# Seventeen Questions Put to a Nanobody

Our target is the Lcl C-terminal domain-containing protein, from bacteria; the sequence may be one domain of it. Our binder is a nanobody, a single antibody domain that reaches its target mainly through three loops, CDR1, CDR2 and CDR3.

Target sequence: MKKIMLLCMGLFLTACAPNHSFVFLDQTAVDQGTGLVWSKNANLPGKPLLWKADDNVYSFVQKLNSDNYAGYADWRVPTKDEMAELIAYAKSLGYDKNKLETWPFQKLRQLGFIDVRDYDYWTSTRRSPEELWVADLASGQILPKSEAKPYYLWPVRGGNRSK

Starting binder sequence: QVQLQESGGGLVQPGGSLRLSCAASGLIPSDNIMSWYRQAPGKERELVATTYNKSPRTQYADSVKGRFTISRDNAKNTVSLQMNSLKPEDTAVYYCNLFQLGPRGTDNYWGQGTQVTVSS

The two are predicted to dock like this:
Amino acid sequence: MKKIMLLCMGLFLTACAPNHSFVFLDQTAVDQGTGLVWSKNANLPGKPLLWKADDNVYSFVQKLNSDNYAGYADWRVPTKDEMAELIAYAKSLGYDKNKLETWPFQKLRQLGFIDVRDYDYWTSTRRSPEELWVADLASGQILPKSEAKPYYLWPVRGGNRSK
Amino acid sequence: QVQLQESGGGLVQPGGSLRLSCAASGLIPSDNIMSWYRQAPGKERELVATTYNKSPRTQYADSVKGRFTISRDNAKNTVSLQMNSLKPEDTAVYYCNLFQLGPRGTDNYWGQGTQVTVSS
Repeated sequence: MKKIMLLCMGLFLTACAPNHSFVFLDQTAVDQGTGLVWSKNANLPGKPLLWKADDNVYSFVQKLNSDNYAGYADWRVPTKDEMAELIAYAKSLGYDKNKLETWPFQKLRQLGFIDVRDYDYWTSTRRSPEELWVADLASGQILPKSEAKPYYLWPVRGGNRSK
Repeated sequence: QVQLQESGGGLVQPGGSLRLSCAASGLIPSDNIMSWYRQAPGKERELVATTYNKSPRTQYADSVKGRFTISRDNAKNTVSLQMNSLKPEDTAVYYCNLFQLGPRGTDNYWGQGTQVTVSS
């Protein structure tokens, strides 16, 4: 009880699902509940990127950071758990698999995100030497997929809070 | 470390007004968002109003638009919430929040809350 409350209170209500509170600024969306700051544009590259190769995910993130995009230099690829939590939140807003307007990518657009794609997004979480977990914002499923195929990139920062 | 102190809560009749104030002290980050949240008994905490310290942008919950005004004094690190045309459904504990945006990591700081009761 005491330890669960400590995990759930502002410092601690983390044993419960985060209470998402998005603030949309000019280039970013701040989620105060998770401590994450997302790029407001969910498709900054304008196209899917390969994990490795020329013009890859790493080089794009590196350029964001060297350019100090939105005033920050600690951009990264979201983890599997971070994308899963975002998808879970989108679904909590009224998901019905038979109604396209309720699918995760549509709910995220309705919240205020820009250019949210209805397809696979990279996560930084590796499943095997050749596969990473990839989040499909159409279905909301997160499945391991080949690193040799291109997917969308949604940069994020923060979420590394003390406690 | 940031500490937040709310004040200005109380009991008010429907249609009345209150002004909440929140003073931030300690090492205040230069890039931050200050917000008011509220939590009614048995309900989840909800965002009421937000202001950013680096632009005039504000954001309000739909239920308070036109009735509540958030304002900020960056020199004093104080945020206020002017609450007009209060309704019974505005009854809640109101919390001040400061969200540190960076440049190195993010963090949340919360006040202890102040009770607002709207009752005839």

Residues are numbered sequentially along each chain, not by an antibody scheme. No one has measured any of this: structures and outcomes alike are computed, and whether any design really binds is unknown.

How does the starting design sit? In the model, the binder's Ile33 (CDR1) rests on the target's Val23 and Val30, while its Asp31 hydrogen-bonds to the target's Tyr72. From CDR2, Thr50 meets Val23, Tyr52 and Arg57 lie against Leu25, Arg57 also forms a salt bridge with Asp26, and the Gln59 side chain hydrogen-bonds to the backbone of Phe22. From CDR3, Phe99 covers Val30, Gln32 and Gly35; Leu101 covers Val30 and Tyr72, and its backbone bonds to Arg157. Thr106 and Asn108 use their side chains to hold the target's backbone at Gly35 and Gln32, and Thr106 also touches Gly158. Asn97 bonds to Gln32. Two framework residues help: Tyr37 reaches Ser21 and Gln32, and the backbone of Arg45 bonds to Asn19.

We call the running best the parent. A design replaces it only when predicted to be better.

## Y52L

The binder's Tyr52, in CDR2, lies against the target's Leu25. This mutation swaps its aromatic ring for a smaller aliphatic chain. Suppose we only have budget for variants that improve binding. Does Y52L qualify?

Prediction: It doesn't; binding goes down, and by a large margin. The parent stays. Leu52 still meets Leu25, but Ile33 loses Val23. The likely reason is the missing ring, though the contacts alone don't account for so large a drop.

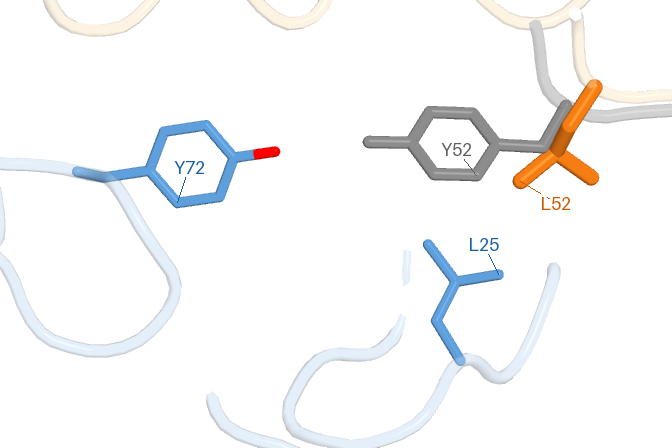
Close-up of Y52L, with the old side chain gray, the new one orange, and the target's Leu25 and Tyr72 blue. Here and below, any dashes link polar atoms that lie close in one sampled model; the text counts only contacts that most of the models share.

## Y52A/F99Y/G102D/P103N

Tyr52 touches Leu25, and Phe99 covers Val30, Gln32 and Gly35. In CDR3, Gly102 lies loosely near the target's Arg157, and Pro103 near Tyr72, Asp74 and Arg157. If the binder carried all four mutations, would its binding to the target get stronger?

Prediction: No, it would weaken instead, and greatly. The parent is kept. The model finds no settled placement for this design, so there are no new contacts to read. Alanine removes most of the Tyr52 side chain, which may contribute, but the four changes can't be told apart.

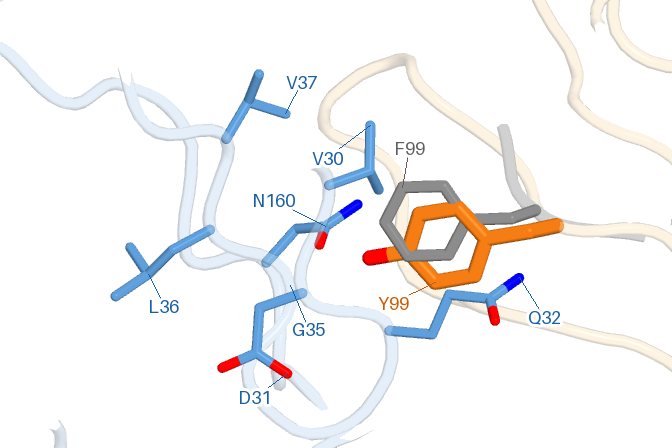
Close-up of F99Y, with the target's Val30, Asp31, Gln32, Gly35, Leu36, Val37 and Asn160.

## I33E/T50I/F99N/G102V

Ile33 rests on Val23 and Val30, Thr50 on Val23, and Phe99 on Val30, Gln32 and Gly35; Gly102 is only loosely near Arg157. Were the binder to carry these mutations, how would it fare against the target relative to the parent?

Prediction: Likely far worse, so the parent is unchanged. Again the complex can't be placed with confidence. A plausible reason is that glutamate brings charge, and asparagine polarity, to places where the parent sets greasy side chains against valines. The shares of the four remain unknown.

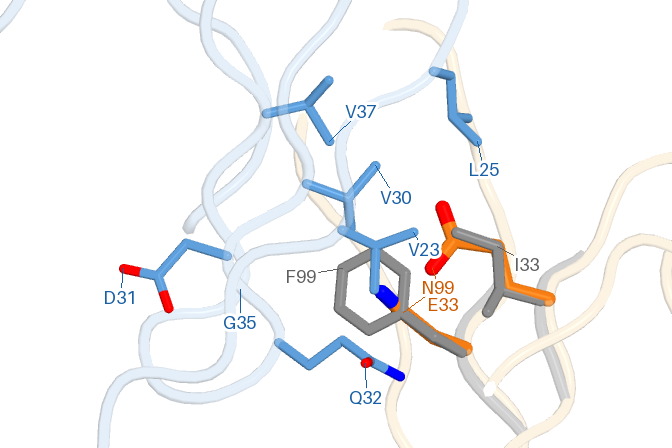
Close-up of I33E and F99N laid onto the earlier design's pose, with the target's Val23, Leu25, Val30, Asp31, Gln32, Gly35 and Val37.

## I33L/R57S/F99Y/N108D

Here Ile33, on Val23 and Val30, becomes leucine. Arg57 gives up its contact with Leu25 and its salt bridge with Asp26. Phe99 gains a hydroxyl, and Asn108, whose side chain holds the backbone of Gln32, becomes acidic. If these went into the binder, would the complex with the target be more or less stable?

Prediction: Less stable, by a wide margin. We go on with the same parent. No trustworthy pose emerges. Serine is too short to do all that arginine did, which may matter, but nothing here isolates one mutation from the rest.

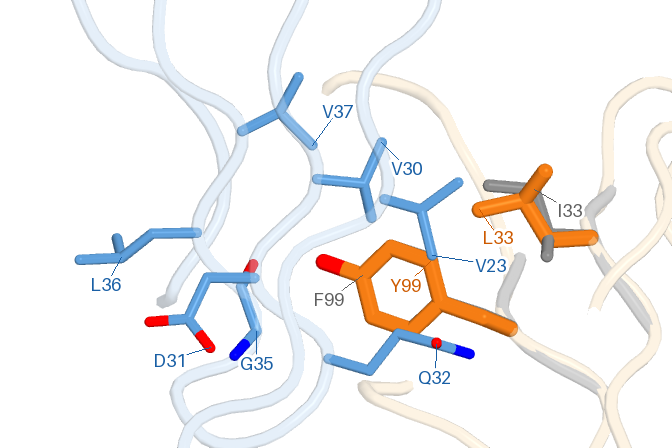
Close-up of F99Y and I33L laid onto the earlier design's pose, with the target's Val23, Val30, Asp31, Gln32, Gly35, Leu36 and Val37.

## F99M

Now Phe99 changes alone. It covers the target's Val30, Gln32 and Gly35, and methionine is also hydrophobic, but has no ring. Is F99M expected to be affinity-enhancing or affinity-reducing?

Prediction: Expected to be reducing, strongly. The parent holds its place. Met99 keeps only Gln32. Elsewhere, Tyr37 loses Ser21 and its bond to Gln32, and Arg57 loses Leu25, while Gln59 gains Val23. The flexible methionine probably covers this patch less well than a rigid aromatic ring.

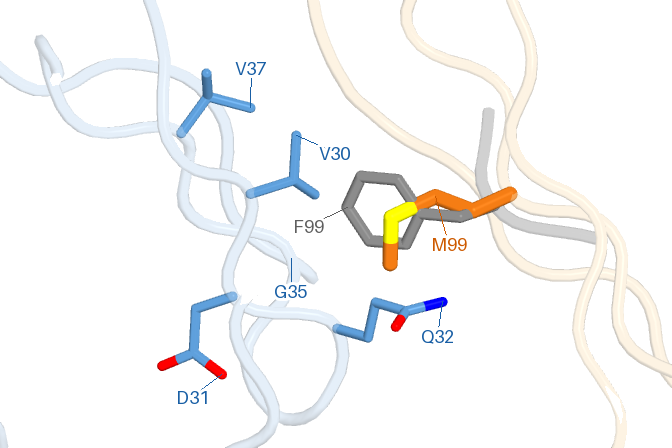
Close-up of F99M, with the target's Val30, Asp31, Gln32, Gly35 and Val37.

## D31E/I33N/Y52Q/T106S

Asp31 bonds to Tyr72, Ile33 rests on Val23 and Val30, and Tyr52 lies on Leu25. Thr106 bonds to the backbone of Gly35 and touches Gly158. With budget only for improvements, does this design qualify?

Prediction: It doesn't; binding goes down sharply, and the parent remains. The model offers no dependable arrangement. Asparagine and glutamine put polar groups where Ile33 and Tyr52 met hydrophobic residues, a likely cost, though we can't divide the blame.

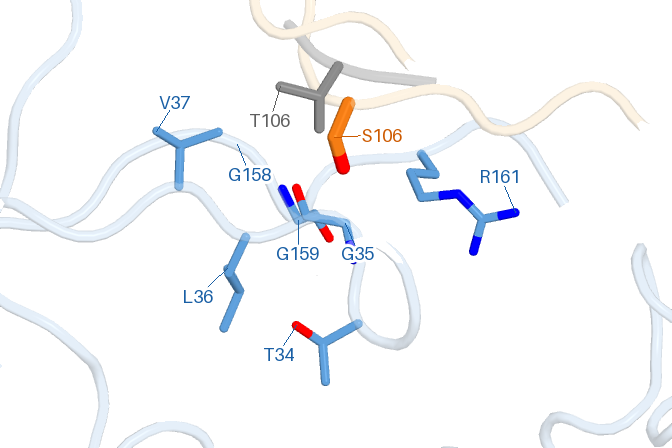
Close-up of T106S laid onto the earlier design's pose, with the target's Thr34, Gly35, Leu36, Val37, Gly158, Gly159 and Arg161.

## F99H/L101F/P103Q/T106E

Four CDR3 residues change together. Phe99 covers Val30, Gln32 and Gly35; Leu101 covers Val30 and Tyr72, with a backbone bond to Arg157. Pro103 sits loosely by Tyr72, Asp74 and Arg157, and Thr106 holds the Gly35 backbone and touches Gly158. If the binder carried all four, would its binding get stronger?

Prediction: No, it would weaken instead, by a large amount. The parent is not replaced. The new contacts can't be read, because the pose is unreliable. Perhaps the larger, charged glutamate fits poorly beside the glycines, but this design can't show which mutation hurts.

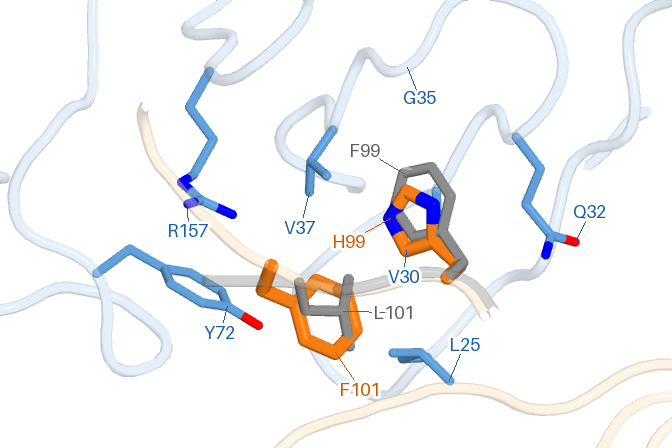
Close-up of L101F and F99H laid onto the earlier design's pose, with the target's Leu25, Val30, Gln32, Gly35, Val37, Tyr72 and Arg157.

## Q59R

Gln59, in CDR2, uses its side chain to bond to the backbone of the target's Phe22. Arginine is longer and positively charged. Were the binder to carry Q59R, how would it fare relative to the parent?

Prediction: Likely far worse, and the parent carries on. This single mutation is enough to leave the model without a clear pose. The added length and charge probably don't suit a spot that glutamine fills with a neutral side chain.

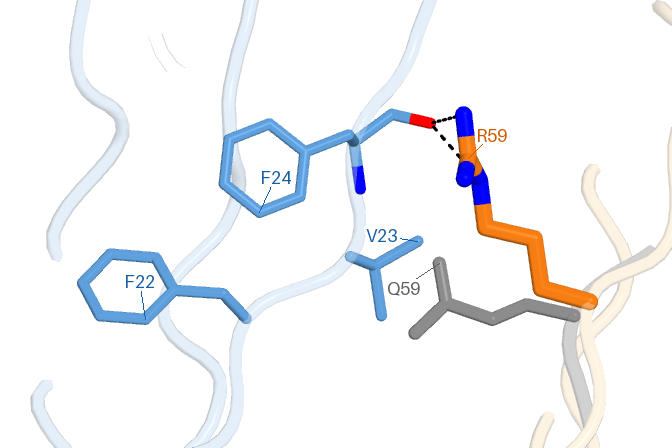
Close-up of Q59R, with the target's Phe22, Val23 and Phe24.

## Y52D/R57I/F99L/T106V

Tyr52 and Arg57 both touch Leu25, and Arg57 pairs with Asp26. Phe99 covers Val30, Gln32 and Gly35, while Thr106 bonds to the Gly35 backbone and touches Gly158. If these mutations went in, would the complex be more or less stable?

Prediction: Less stable, and markedly so. The parent stands. No firm placement appears. Aspartate puts a charge where Tyr52 met a leucine, and valine can't make threonine's side-chain hydrogen bond. Either could contribute; neither is isolated.

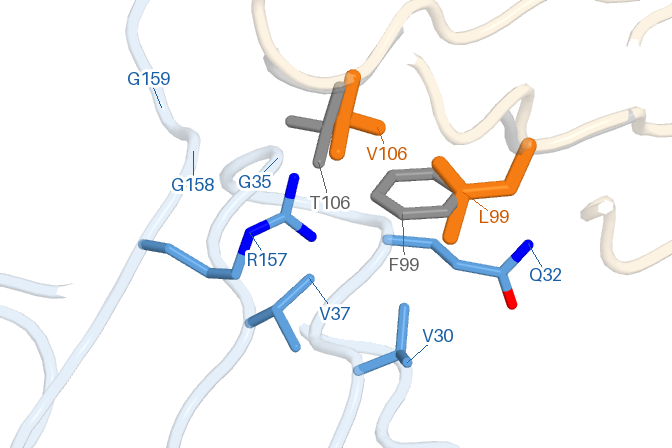
Close-up of T106V and F99L laid onto the earlier design's pose, with the target's Val30, Gln32, Gly35, Val37, Arg157, Gly158 and Gly159.

## N108H

Asn108, late in CDR3, bonds through its side chain to the backbone of the target's Gln32. Histidine is bigger but also polar. Is N108H expected to be affinity-enhancing or affinity-reducing?

Prediction: Expected to be neither; binding is about level, and the parent is retained. His108 keeps the bond and also rests on Gln32. Thr106 gains contact with Gly35, while Tyr37 loses Ser21, Arg57 loses Leu25 and Leu101 loses Tyr72. Gains and losses may roughly cancel.

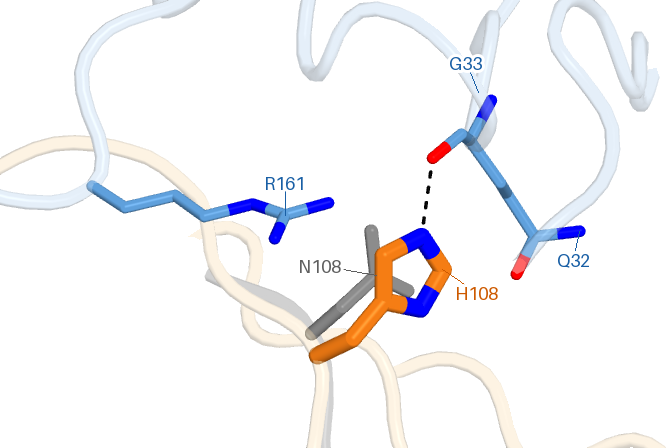
Close-up of N108H, with the target's Gln32, Gly33 and Arg161.

## T106Q

Thr106 bonds to the Gly35 backbone and touches Gly158. Glutamine is polar too, but longer. We still fund only improvements: does T106Q qualify?

Prediction: It doesn't; binding goes down heavily. The parent is untouched. The complex loses its well-defined pose. Since glutamine can also hydrogen-bond, its extra size is the likelier problem.

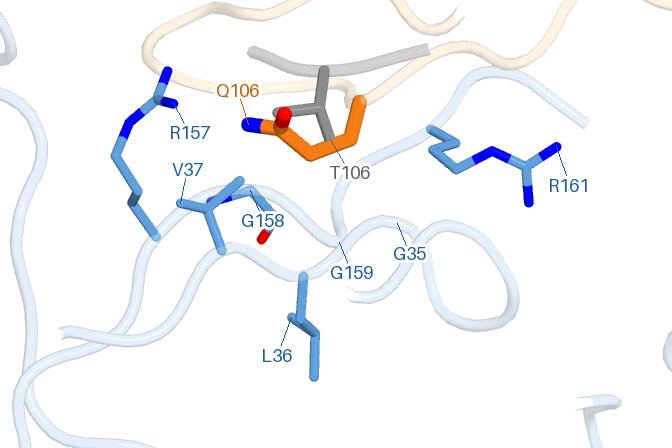
Close-up of T106Q laid onto the earlier design's pose, with the target's Gly35, Leu36, Val37, Arg157, Gly158, Gly159 and Arg161.

## R57I

Arg57, in CDR2, lies against Leu25 and forms a salt bridge with Asp26. Isoleucine can't keep that salt bridge. If the binder carried R57I, would its binding get stronger?

Prediction: Yes, it would get stronger, by a clear margin. This design becomes the parent. Ile57 still meets Leu25, and Gln59 gains Val23. Hydrophobic isoleucine seems to suit Leu25 well enough to outweigh the lost charge pair.

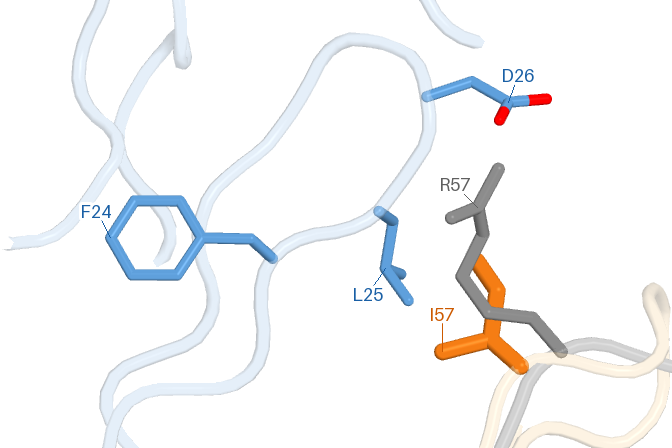
Close-up of R57I, with the target's Phe24, Leu25 and Asp26.

## S35T

In the new parent, Ser35 of CDR1 hydrogen-bonds to the target's Gln32. Threonine adds one methyl group. How would S35T fare relative to the parent?

Prediction: Likely on par, so the parent is kept. Thr35 still bonds to Gln32, while the Arg45 backbone loses Asn19. Keeping the hydroxyl probably keeps what matters here.

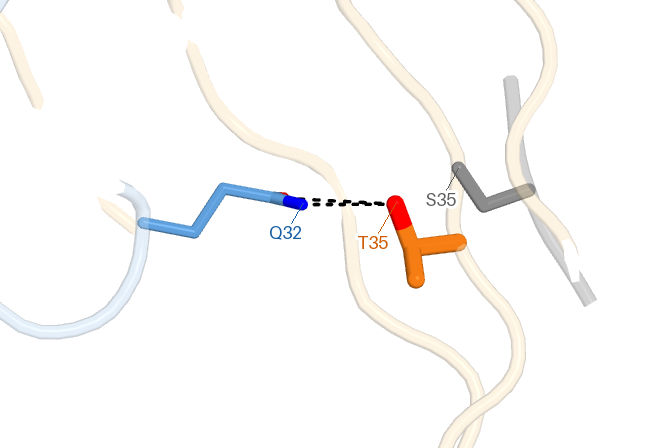
Close-up of S35T, with the target's Gln32.

## Y52W

Back to Tyr52, which lies on Leu25. Tryptophan is larger and still aromatic. With Y52W, would the complex be more or less stable?

Prediction: About equally stable; the parent does not change. Trp52 meets Leu25 and Asp26. Ile33 gains Leu25, Asn97 bonds to Gln32, and Leu101 trades Val30 for Val37. Ser35 loses its bond to Gln32, and the Gly105 backbone loses Asp74. Tolerance of another ring suggests that aromatic character matters here.

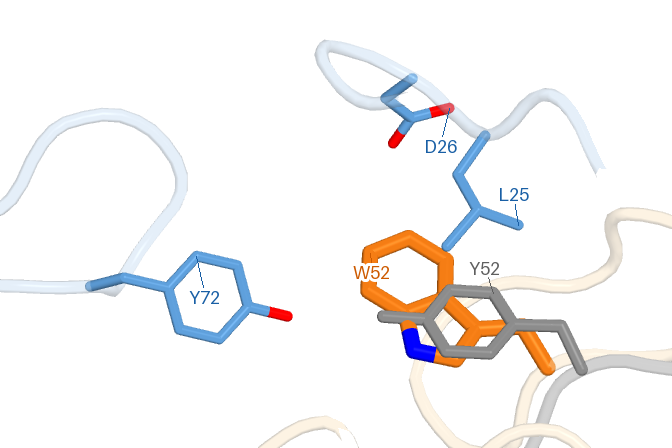
Close-up of Y52W, with the target's Leu25, Asp26 and Tyr72.

## L101F

Leu101 covers Val30 and Tyr72, and its backbone bonds to Arg157. Phenylalanine is hydrophobic too, but bulkier. Is L101F, now alone, expected to be affinity-enhancing or affinity-reducing?

Prediction: Expected to be reducing, severely. The parent survives. The model can't settle the complex. As both side chains are hydrophobic, the ring's different size and shape are the likely trouble.

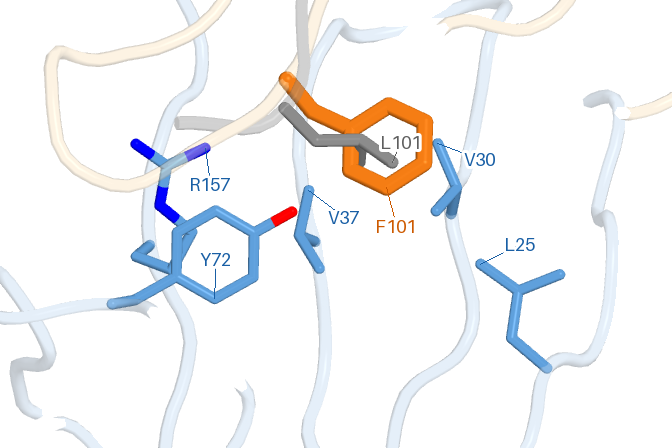
Close-up of L101F, with the target's Leu25, Val30, Val37, Tyr72 and Arg157.

## P103R

Pro103, in CDR3, sits loosely near the target's Gly71, Tyr72, Ala73, Asp74 and Arg157, with no firm contact. Arginine is long and polar. Does P103R earn a place in a budget reserved for improvements?

Prediction: It qualifies; binding goes up clearly, and we have a new parent. Arg103 bonds to Asn68, pairs backbone to backbone with Ala73, and rests on Ala73. Thr50 now bonds to Gln32, and Arg104 to the Ala73 backbone. The backbone bond to Arg157 passes from Leu101 to Gly102; Phe99 loses Gln32, and Thr106 loses a bond to the Gly159 backbone. A longer, polar side chain likely makes use of a region that proline hardly engages.

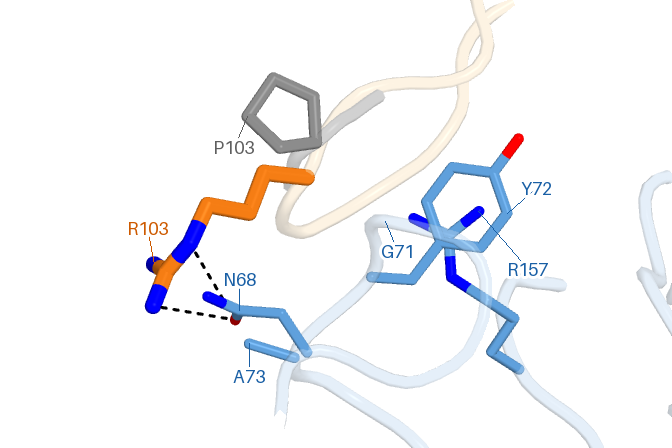
Close-up of P103R, with the target's Asn68, Gly71, Tyr72, Ala73 and Arg157.

## I33L/G102T/G105S/N108R

Ile33 rests on Val23 and Val30. The Gly102 backbone bonds to Arg157, and that of Gly105 to Asp74 and Arg157. Asn108 has no steady contact in this parent. If the binder carried all four, would its binding get stronger?

Prediction: Yes, it would get stronger, plainly so, and this design takes over as parent. Leu33 adds Gln32 to its two valines, and the Arg108 side chain bonds to the Gln32 backbone. Thr102 and Ser105 keep their backbone bonds to Arg157, though Asp74 is lost. Phe99 regains Gln32; Ile57 loses Leu25, Arg104 its bond to Ala73, and Thr106 its bond to Gly35. Arginine's reach may help, but the credit belongs to the group.

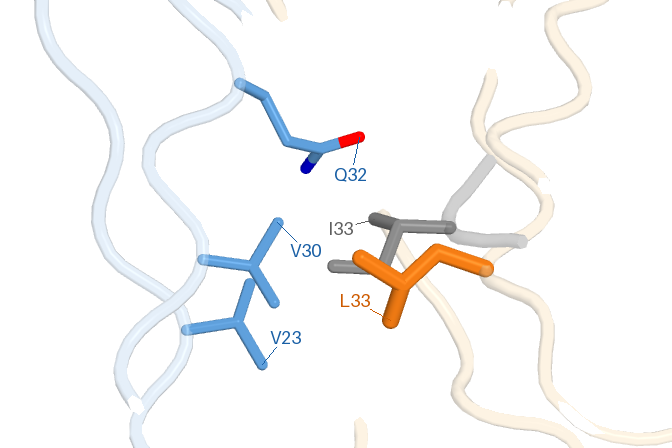
Close-up of I33L, with the target's Val23, Val30 and Gln32.

## The design we end with

That last parent is the overall best, and it is predicted to bind far better than the starting design. It carries R57I, P103R and I33L/G102T/G105S/N108R.

Final binder sequence: QVQLQESGGGLVQPGGSLRLSCAASGLIPSDNLMSWYRQAPGKERELVATTYNKSPITQYADSVKGRFTISRDNAKNTVSLQMNSLKPEDTAVYYCNLFQLTRRSTDRYWGQGTQVTVSS

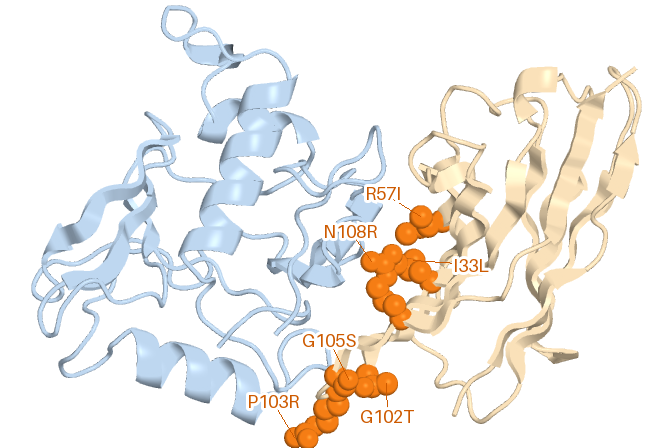
The whole final complex, with the target pale blue, the binder pale orange, and the side chains that differ from the start shown as orange spheres.

## What this target wants from a binder

The predictions favor a hydrophobic core set against the target's Val23, Leu25 and Val30. Position 52 wants an aromatic side chain: tryptophan matches tyrosine, while leucine alone is costly. Position 99 favors phenylalanine over methionine; its other replacements fail only in company, so they remain uncertain. Position 101 wants leucine, not phenylalanine. Position 33 suits isoleucine, and leucine works in the final group, though it also appears in a failing one.

Around that core, the predictions favor neutral, well-sized polar groups. Keep Gln59 rather than arginine, and Thr106 rather than the longer glutamine. Ser35 and threonine serve equally well. Position 108 takes asparagine or histidine alike, with arginine promising but not isolated.

At the edges, position 57 does better with isoleucine than with arginine, even at the price of a salt bridge, and position 103 gains from an arginine that reaches Asn68 and Ala73. Positions 102 and 105 meet Arg157 through their backbones, so their side-chain preferences stay open.

What should we avoid? Above all, losing the ring at 52 or 99, adding bulk at 101 or 106, and placing a positive charge at 59. Acidic or polar replacements in the hydrophobic core look risky too, but they were only ever tried in groups.